# Editing a minibinder against a putative peptidoglycan-binding protein

The target is a putative peptidoglycan-binding domain-containing protein from Oscillatoriales.

Target sequence: MLDQRILERGSQGEEVKEIQQILLNMGYDLGKPGVDGTFGPETEAAVKNFQGDINLQYPEATVIMDGKVDRQTWFFLKKSRS

Starting binder sequence: PTDEEYDRAEDEFTAEASPENTREVIRVMRRLDEALAAIPGLSEEERRRAMAEIDRRFYELMLRILEERRRRANQ

Backbone model:
């Protein structure tokens, strides 16, 4: 199910590239690695920043700023893409 | 639902949903997460079943909202 798609430090693959591209398109800093399909410290920091911005835009969401892409963070990443 | 069915429903929902639809889903998601967190002593298997049930309810909510929007668009 959906929690099997949690992306975090050490994750690799096409889903990592997908979220990295979304974050880059929104203007988040991915550092020198950029969209490389590896969830490193730069991607973790960008996710934390995105989670903070979610809470500014949707205060009721109360997203945990842990730098991990879970069900709720995936939802908002997809929402931001559209 | 399969992971693919869930992902498609979520893609369509996030592309089509109104701000009001989005806030409704956020509120339901928080309520379901809080309900799971309030259950003490779940085994690992019980937790997996509860999480799967939450995913199913969230999936059905998104589909119901999409169906209503599409029905109204056909009027």
């Amino acid at each position: 199910m959906l929690d099997q798609r949690i992306l975090e430090r050490g994750s690799q693959g096409e889903e990592v590239k997908e979220i990295q591209q979304i974050l880059l398109n929104m203007g988040y800093d991915l550092g020198k690695p950029g969209v490389d399909g590896t969830f490193g410290p730069e991607t973790e920091a960008a996710v934390k920043n995105f989670q903070g911005d979610i809470n500014l835009q949707y205060p009721e969401a109360t997203v945990i700023m842990d730098g991990k892409v879970d069900r709720q963070t995936w939802f908002f990443l997809k929402k931001s893409r559209s | 639902p399969t992971d693919e069915e869930y992902d498609r429903a979520e893609d369509e929902f996030t592309a089509e949903a109104s701000p009001e639809n989005t806030r409704e889903v956020i509120r339901v998601m928080r309520r379901l997460d809080e309900a799971l967190a309030a259950i003490p002593g779940l085994s690992e298997e019980e937790r997996r079943r509860a999480m799967a049930e939450i995913d199913r309810r969230f999936y059905e909510l998104m589909l119901r909202i999409l169906e209503e929007r599409r029905r109204r668009a056909n009027q």

All structures and binding outcomes here are computed predictions, not measurements.

## Aspartate 3 to phenylalanine

The first mutant changes the binder's aspartate 3 to phenylalanine. It is predicted to bind far more weakly than its parent, the best design so far, which here is the starting sequence.

Asp3, in helix 1, rests against the target's Met1. The mutant cannot be placed reliably on the target, so no new contacts are available to explain the loss. A large aromatic ring may simply suit this helix end poorly. Aspartate stays.

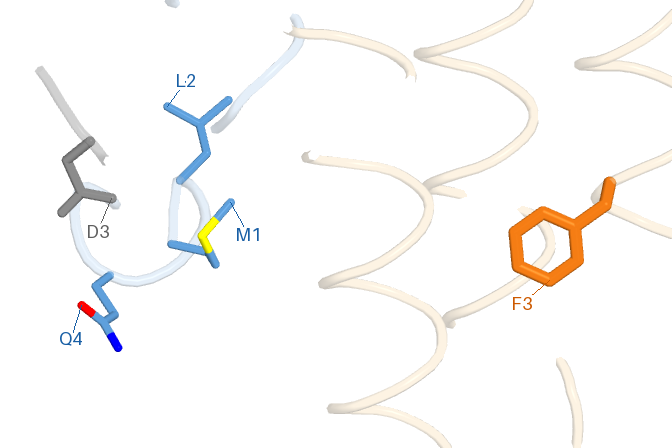
Aspartate 3 to phenylalanine, overlaid on the parent's pose, with the old side chain gray, the new one orange and the target's Met1, Leu2 and Gln4 blue. Dashes in these pictures mark polar contacts in a single prediction; the text counts only contacts that most of the models share.

## Proline 19 to glutamate and methionine 51 to aspartate

Should proline 19 change to glutamate and methionine 51 to aspartate, recognition of the target is expected to improve greatly.

In helix 2, Pro19 has no lasting partner, whereas Glu19 lies against the target's Tyr58 and hydrogen-bonds to it. In helix 3, Met51 only grazes the target's Asp3 and Arg71. Asp51 forms a salt bridge and a backbone hydrogen bond with that arginine, although it sits near the like charge of the target's Asp3. Both edits add plausible polar interactions, but they arrive together, so neither can take the credit alone. This mutant becomes the parent.

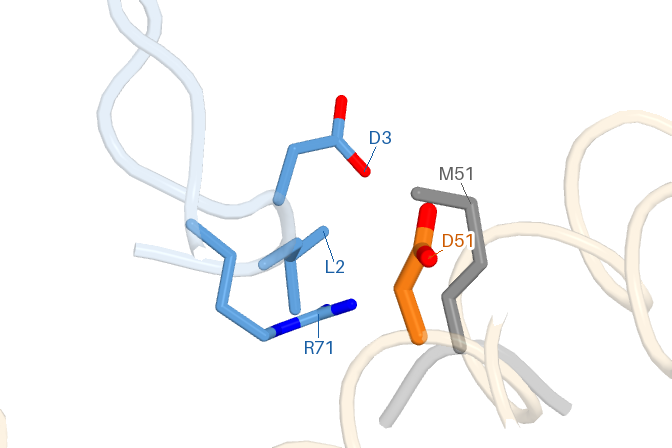
Methionine 51 to aspartate, with the target's Leu2, Asp3 and Arg71.

## Threonine 14 to glutamate

With threonine 14 changed to glutamate, the binder's predicted affinity for the target falls.

Thr14, in helix 1, nestles against the target's Phe75, Lys78 and Lys79 and hydrogen-bonds to Ser82. Glutamate keeps only Lys79, now with a salt bridge, while the binder's Asp7, Glu10 and Asp11 lose interactions with the target's Lys78 or Phe75. The new charge pair apparently cannot repay the loss of a close fit, and the edit is dropped.

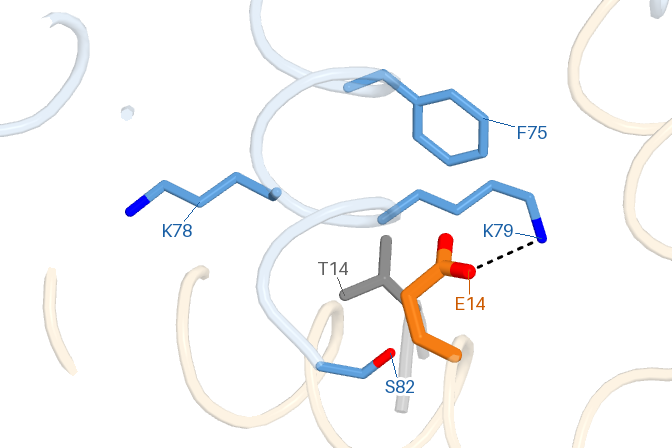
Threonine 14 to glutamate, with the target's Phe75, Lys78, Lys79 and Ser82.

## Phenylalanine 58 to leucine

The binder is modified by changing phenylalanine 58 to leucine, and its modelled affinity rises.

Phe58, in helix 3, leans on the target's Arg71, which the smaller leucine hardly reaches. Elsewhere, the binder's Tyr6 meets the target's Met1, and its Arg23 and Arg27 gain contacts with the target's Gln57 backbone and Glu60, respectively. Some contact with the target's Lys78 is lost. Removing bulk may let the helices settle more favorably. Leu58 is carried forward.

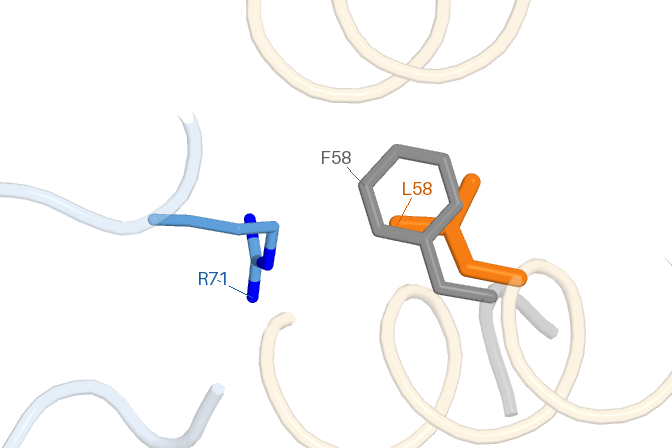
Phenylalanine 58 to leucine, beside the target's Arg71.

## Arginine 23 to alanine

Following the edit of arginine 23 to alanine, computed affinity decreases sharply relative to the parent.

From helix 2, Arg23 forms a salt bridge with the target's Glu60, hydrogen-bonds to the backbone of Gln57 and lies along Tyr58 and Glu60. Alanine retains only a faint touch on Glu60, and the binder's Ile26 and Arg27 lose hold of that residue too. Arginine's combination of reach and positive charge seems to anchor this region, so it stays.

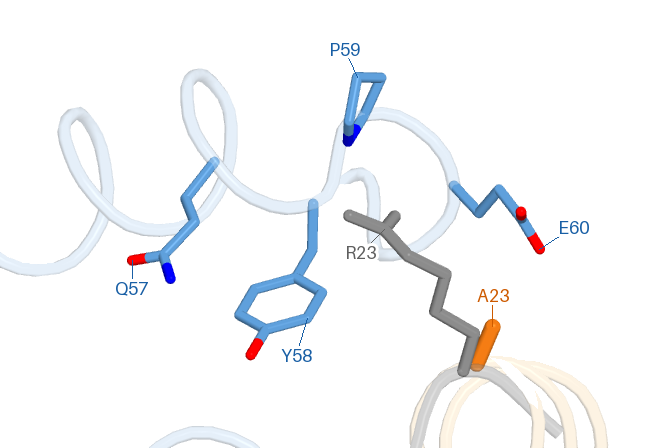
Arginine 23 to alanine, with the target's Gln57, Tyr58, Pro59 and Glu60.

## Aspartate 51 to asparagine

With aspartate 51 changed to asparagine, the binder appears to match the parent in predicted affinity.

Asparagine keeps the backbone hydrogen bond to the target's Arg71 and replaces the salt bridge with a neutral hydrogen bond. The two side chains are nearly the same shape, so the comparison suggests that a short polar group is enough here, charged or not. With nothing gained, the parent keeps Asp51.

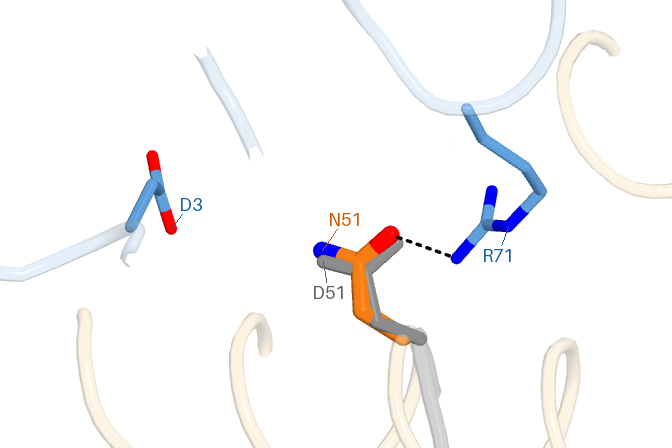
Aspartate 51 to asparagine, with the target's Asp3 and Arg71.

## Alanine 15 to methionine

This mutant changes alanine 15 to methionine. It is predicted to bind about as strongly as the parent.

Ala15, in helix 1, just brushes the target's Ser82, and methionine finds no consistent partner. A few contacts elsewhere lapse without evident cost. Extra hydrophobic surface probably offers little when it has nothing to lie against, and the edit is not kept.

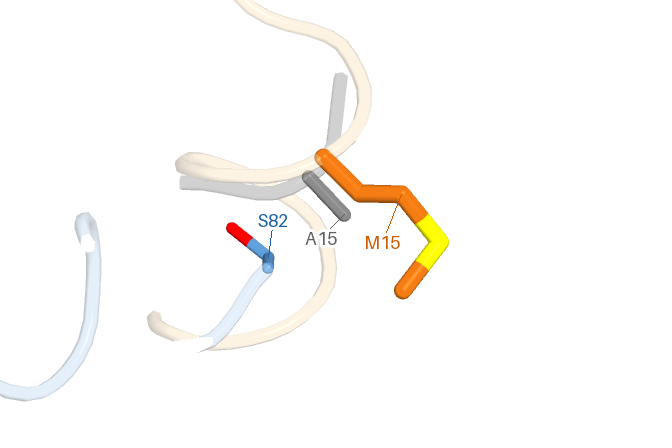
Alanine 15 to methionine, near the target's Ser82.

## Methionine 29 to isoleucine and aspartate 33 to alanine

Should methionine 29 change to isoleucine and aspartate 33 to alanine, recognition of the target is predicted to deteriorate.

Both positions lie in helix 2. Met29 spans the target's Arg71, Gln72 and Phe75, while the shorter, branched isoleucine reaches only Gln72 and Phe75. Alanine gives up the salt bridge between Asp33 and the target's Arg71. A looser grip on that arginine is a likely cause, though the paired edits leave each one's share unknown. Neither is retained.

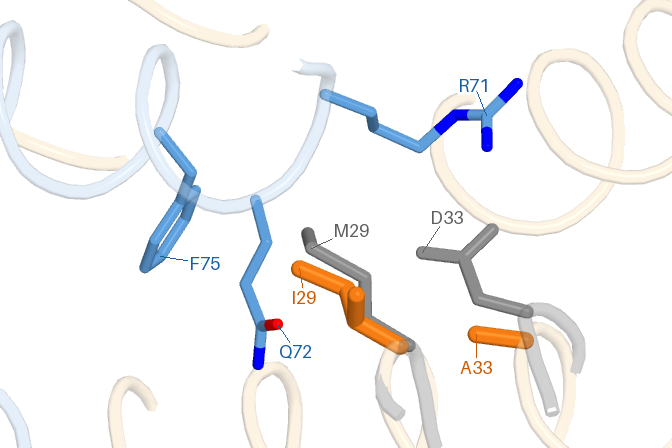
Methionine 29 to isoleucine and aspartate 33 to alanine, with the target's Arg71, Gln72 and Phe75.

## Arginine 30 to lysine

With arginine 30 changed to lysine, modelled affinity stays about where it was.

At this helix 2 position, either side chain touches the target's Thr62 and hydrogen-bonds to it. Both are long, flexible and positively charged, which probably explains why one can stand in for the other. The parent is unchanged.

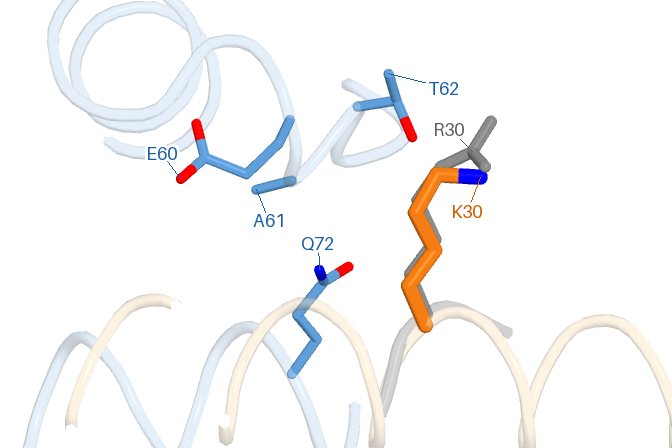
Arginine 30 to lysine, with the target's Glu60, Ala61, Thr62 and Gln72.

## Threonine 22 to serine

The binder is altered by changing threonine 22 to serine, and its predicted affinity rises.

Thr22, in helix 2, contacts the target's Tyr58, Phe75 and Lys79. Serine, a methyl group smaller, keeps only Lys79. Meanwhile, the binder's Thr14 regains the target's Lys78, and its hydrogen bond to the target's Ser82 now involves the backbone. The contacts do not clearly explain the gain, although a smaller residue may give its neighbors room to settle. Ser22 joins the parent.

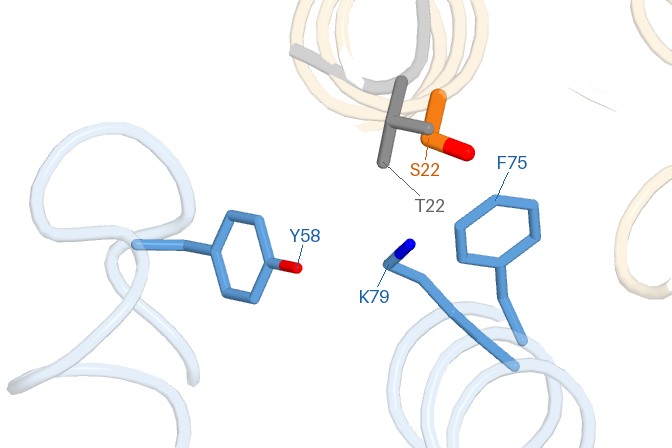
Threonine 22 to serine, with the target's Tyr58, Phe75 and Lys79.

## Arginine 30 to alanine

Following the edit of arginine 30 to alanine, computed affinity increases over that of the parent.

Arginine's hydrogen bonding to the target's Thr62 disappears, and alanine sits against the target's Ala61 instead. The binder's Glu34 takes over as a partner for Thr62, while its Arg27 contacts the target's Glu60. A methyl group seems to fit this spot well, and a hydrogen bond may be cheap to surrender when a neighbor can replace it. Ala30 is carried forward.

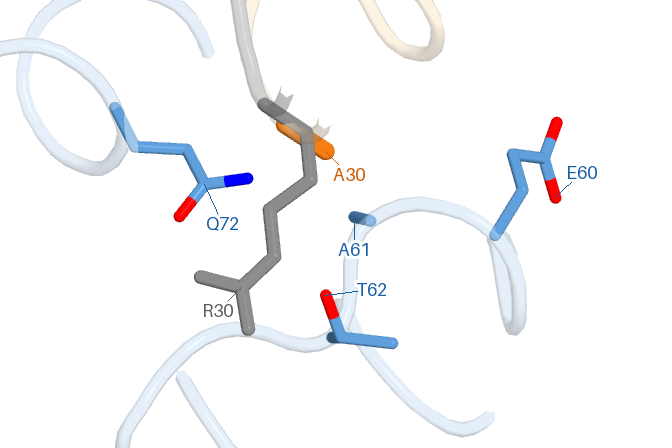
Arginine 30 to alanine, with the target's Glu60, Ala61, Thr62 and Gln72.

## Threonine 14 to lysine

With threonine 14 changed to lysine, the binder is predicted to underperform the parent.

Lysine still lies against the target's Phe75, Lys78 and Lys79, and exchanges a hydrogen bond with Ser82 for one to the Phe75 backbone. However, the binder's Glu10 no longer fits against Phe75 and Lys78, and its Asp7 loses a backbone hydrogen bond to Lys78. Since glutamate and lysine both disturb these neighbors, length is a likelier problem than the sign of the charge. Threonine stays.

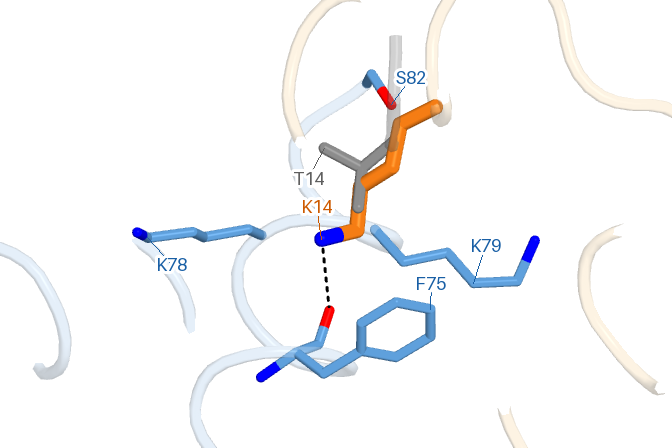
Threonine 14 to lysine, with the target's Phe75, Lys78, Lys79 and Ser82.

## Arginine 27 to isoleucine

This mutant changes arginine 27 to isoleucine. It is expected to bind about as strongly as the parent.

Both side chains rest on the target's Glu60 from helix 2, and no other contact changes. Unlike Arg23, the binder's Arg27 makes no salt bridge to that glutamate, which may be why its charge is dispensable. The parent keeps arginine.

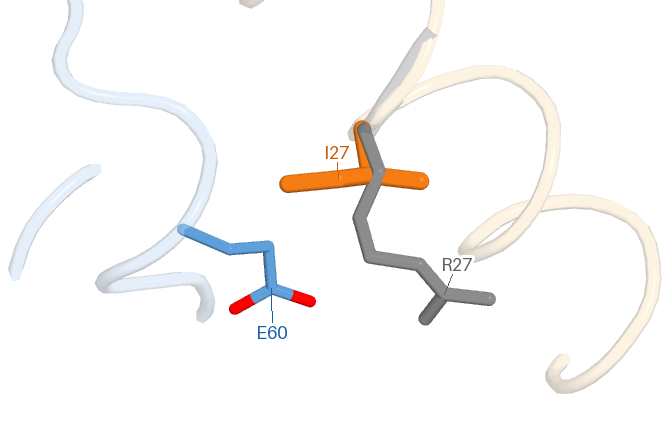
Arginine 27 to isoleucine, beside the target's Glu60.

## Alanine 30 to leucine

Should alanine 30 change to leucine, recognition of the target is expected to deteriorate.

Alanine's close contact with the target's Ala61 gives way to glancing ones with Glu60, Ala61 and Gln72. The binder's Arg23, Ile26 and Arg27 also lose contacts with the target's Gln57, Tyr58 and Glu60, respectively. Together with the arginine and lysine results, this suggests that a small residue lets helix 2 sit best. Alanine stays.

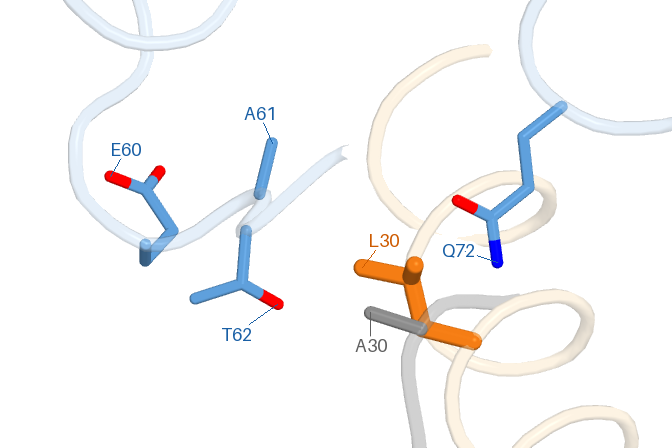
Alanine 30 to leucine, with the target's Glu60, Ala61, Thr62 and Gln72.

## Valine 25 to tryptophan

With valine 25 changed to tryptophan, predicted affinity falls steeply.

Either residue reaches the target's Phe75 from helix 2. With tryptophan, though, the binder's Glu19 no longer rests on the target's Tyr58, and its Ser22 leaves the target's Lys79. The large indole ring may wedge this end of the helix away from the surface. The edit is dropped.

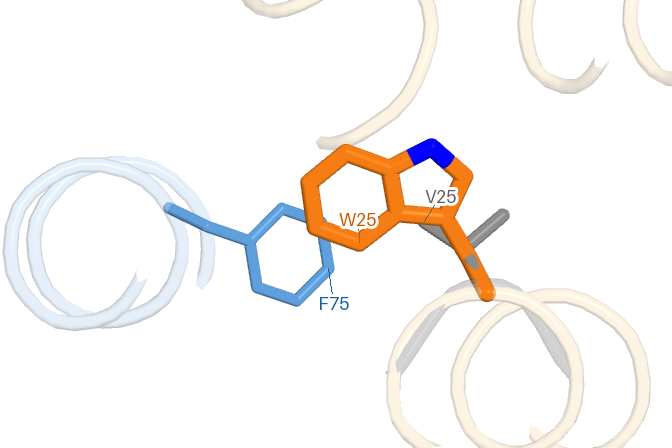
Valine 25 to tryptophan, beside the target's Phe75.

## Tyrosine 6 to phenylalanine

The binder is modified by changing tyrosine 6 to phenylalanine, and its computed affinity holds about steady.

Both rings lie against the target's Leu2 from helix 1. Phenylalanine lacks only the hydroxyl group, which therefore seems to contribute little. The parent keeps tyrosine.

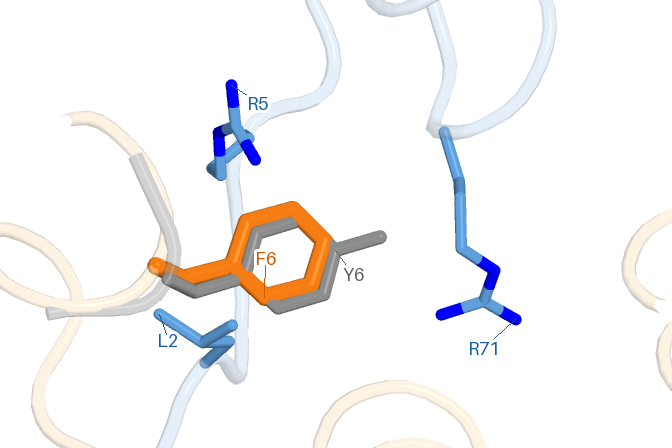
Tyrosine 6 to phenylalanine, with the target's Leu2, Arg5 and Arg71.

## The best design

The best design combines proline 19 to glutamate, threonine 22 to serine, arginine 30 to alanine, methionine 51 to aspartate and phenylalanine 58 to leucine. It is predicted to bind far more strongly than the starting binder, and its interface is modelled with confidence.

Final binder sequence: PTDEEYDRAEDEFTAEASEENSREVIRVMARLDEALAAIPGLSEEERRRADAEIDRRLYELMLRILEERRRRANQ

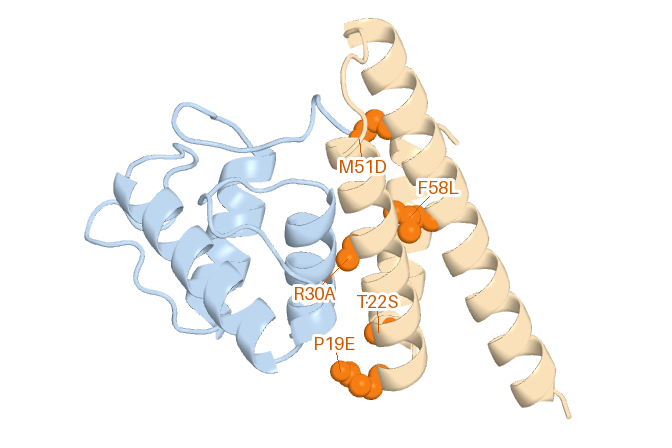
The whole final complex, with the target pale blue, the binder pale orange and the side chains that differ from the start as orange spheres.

## What this target wants from a binder

The predictions favor a closely fitted hydrophobic center, with the binder's Phe13, Thr14, Val25, Ile26 and Met29 gathered around the target's Phe75. Complementary charges surround it. The binder's Asp7, Glu10 and Asp11 meet the target's Lys78, and its Glu19 reaches the target's Tyr58 and Lys79. The target's Arg71 is held by the binder's Asp33, Asp51 and Asp55, though asparagine serves about equally at position 51. The target's Glu60 calls for a long, positive partner, supplied by the binder's Arg23.

Smaller side chains are favored at binder positions 22, 30 and 58, where serine, alanine and leucine do best among those tried. Positions 6, 15 and 27 tolerate the replacements tested. The predictions argue against phenylalanine at binder position 3, long charged residues at 14, bulk at 25 or 30, truncating Arg23, and trimming Met29 and Asp33 together.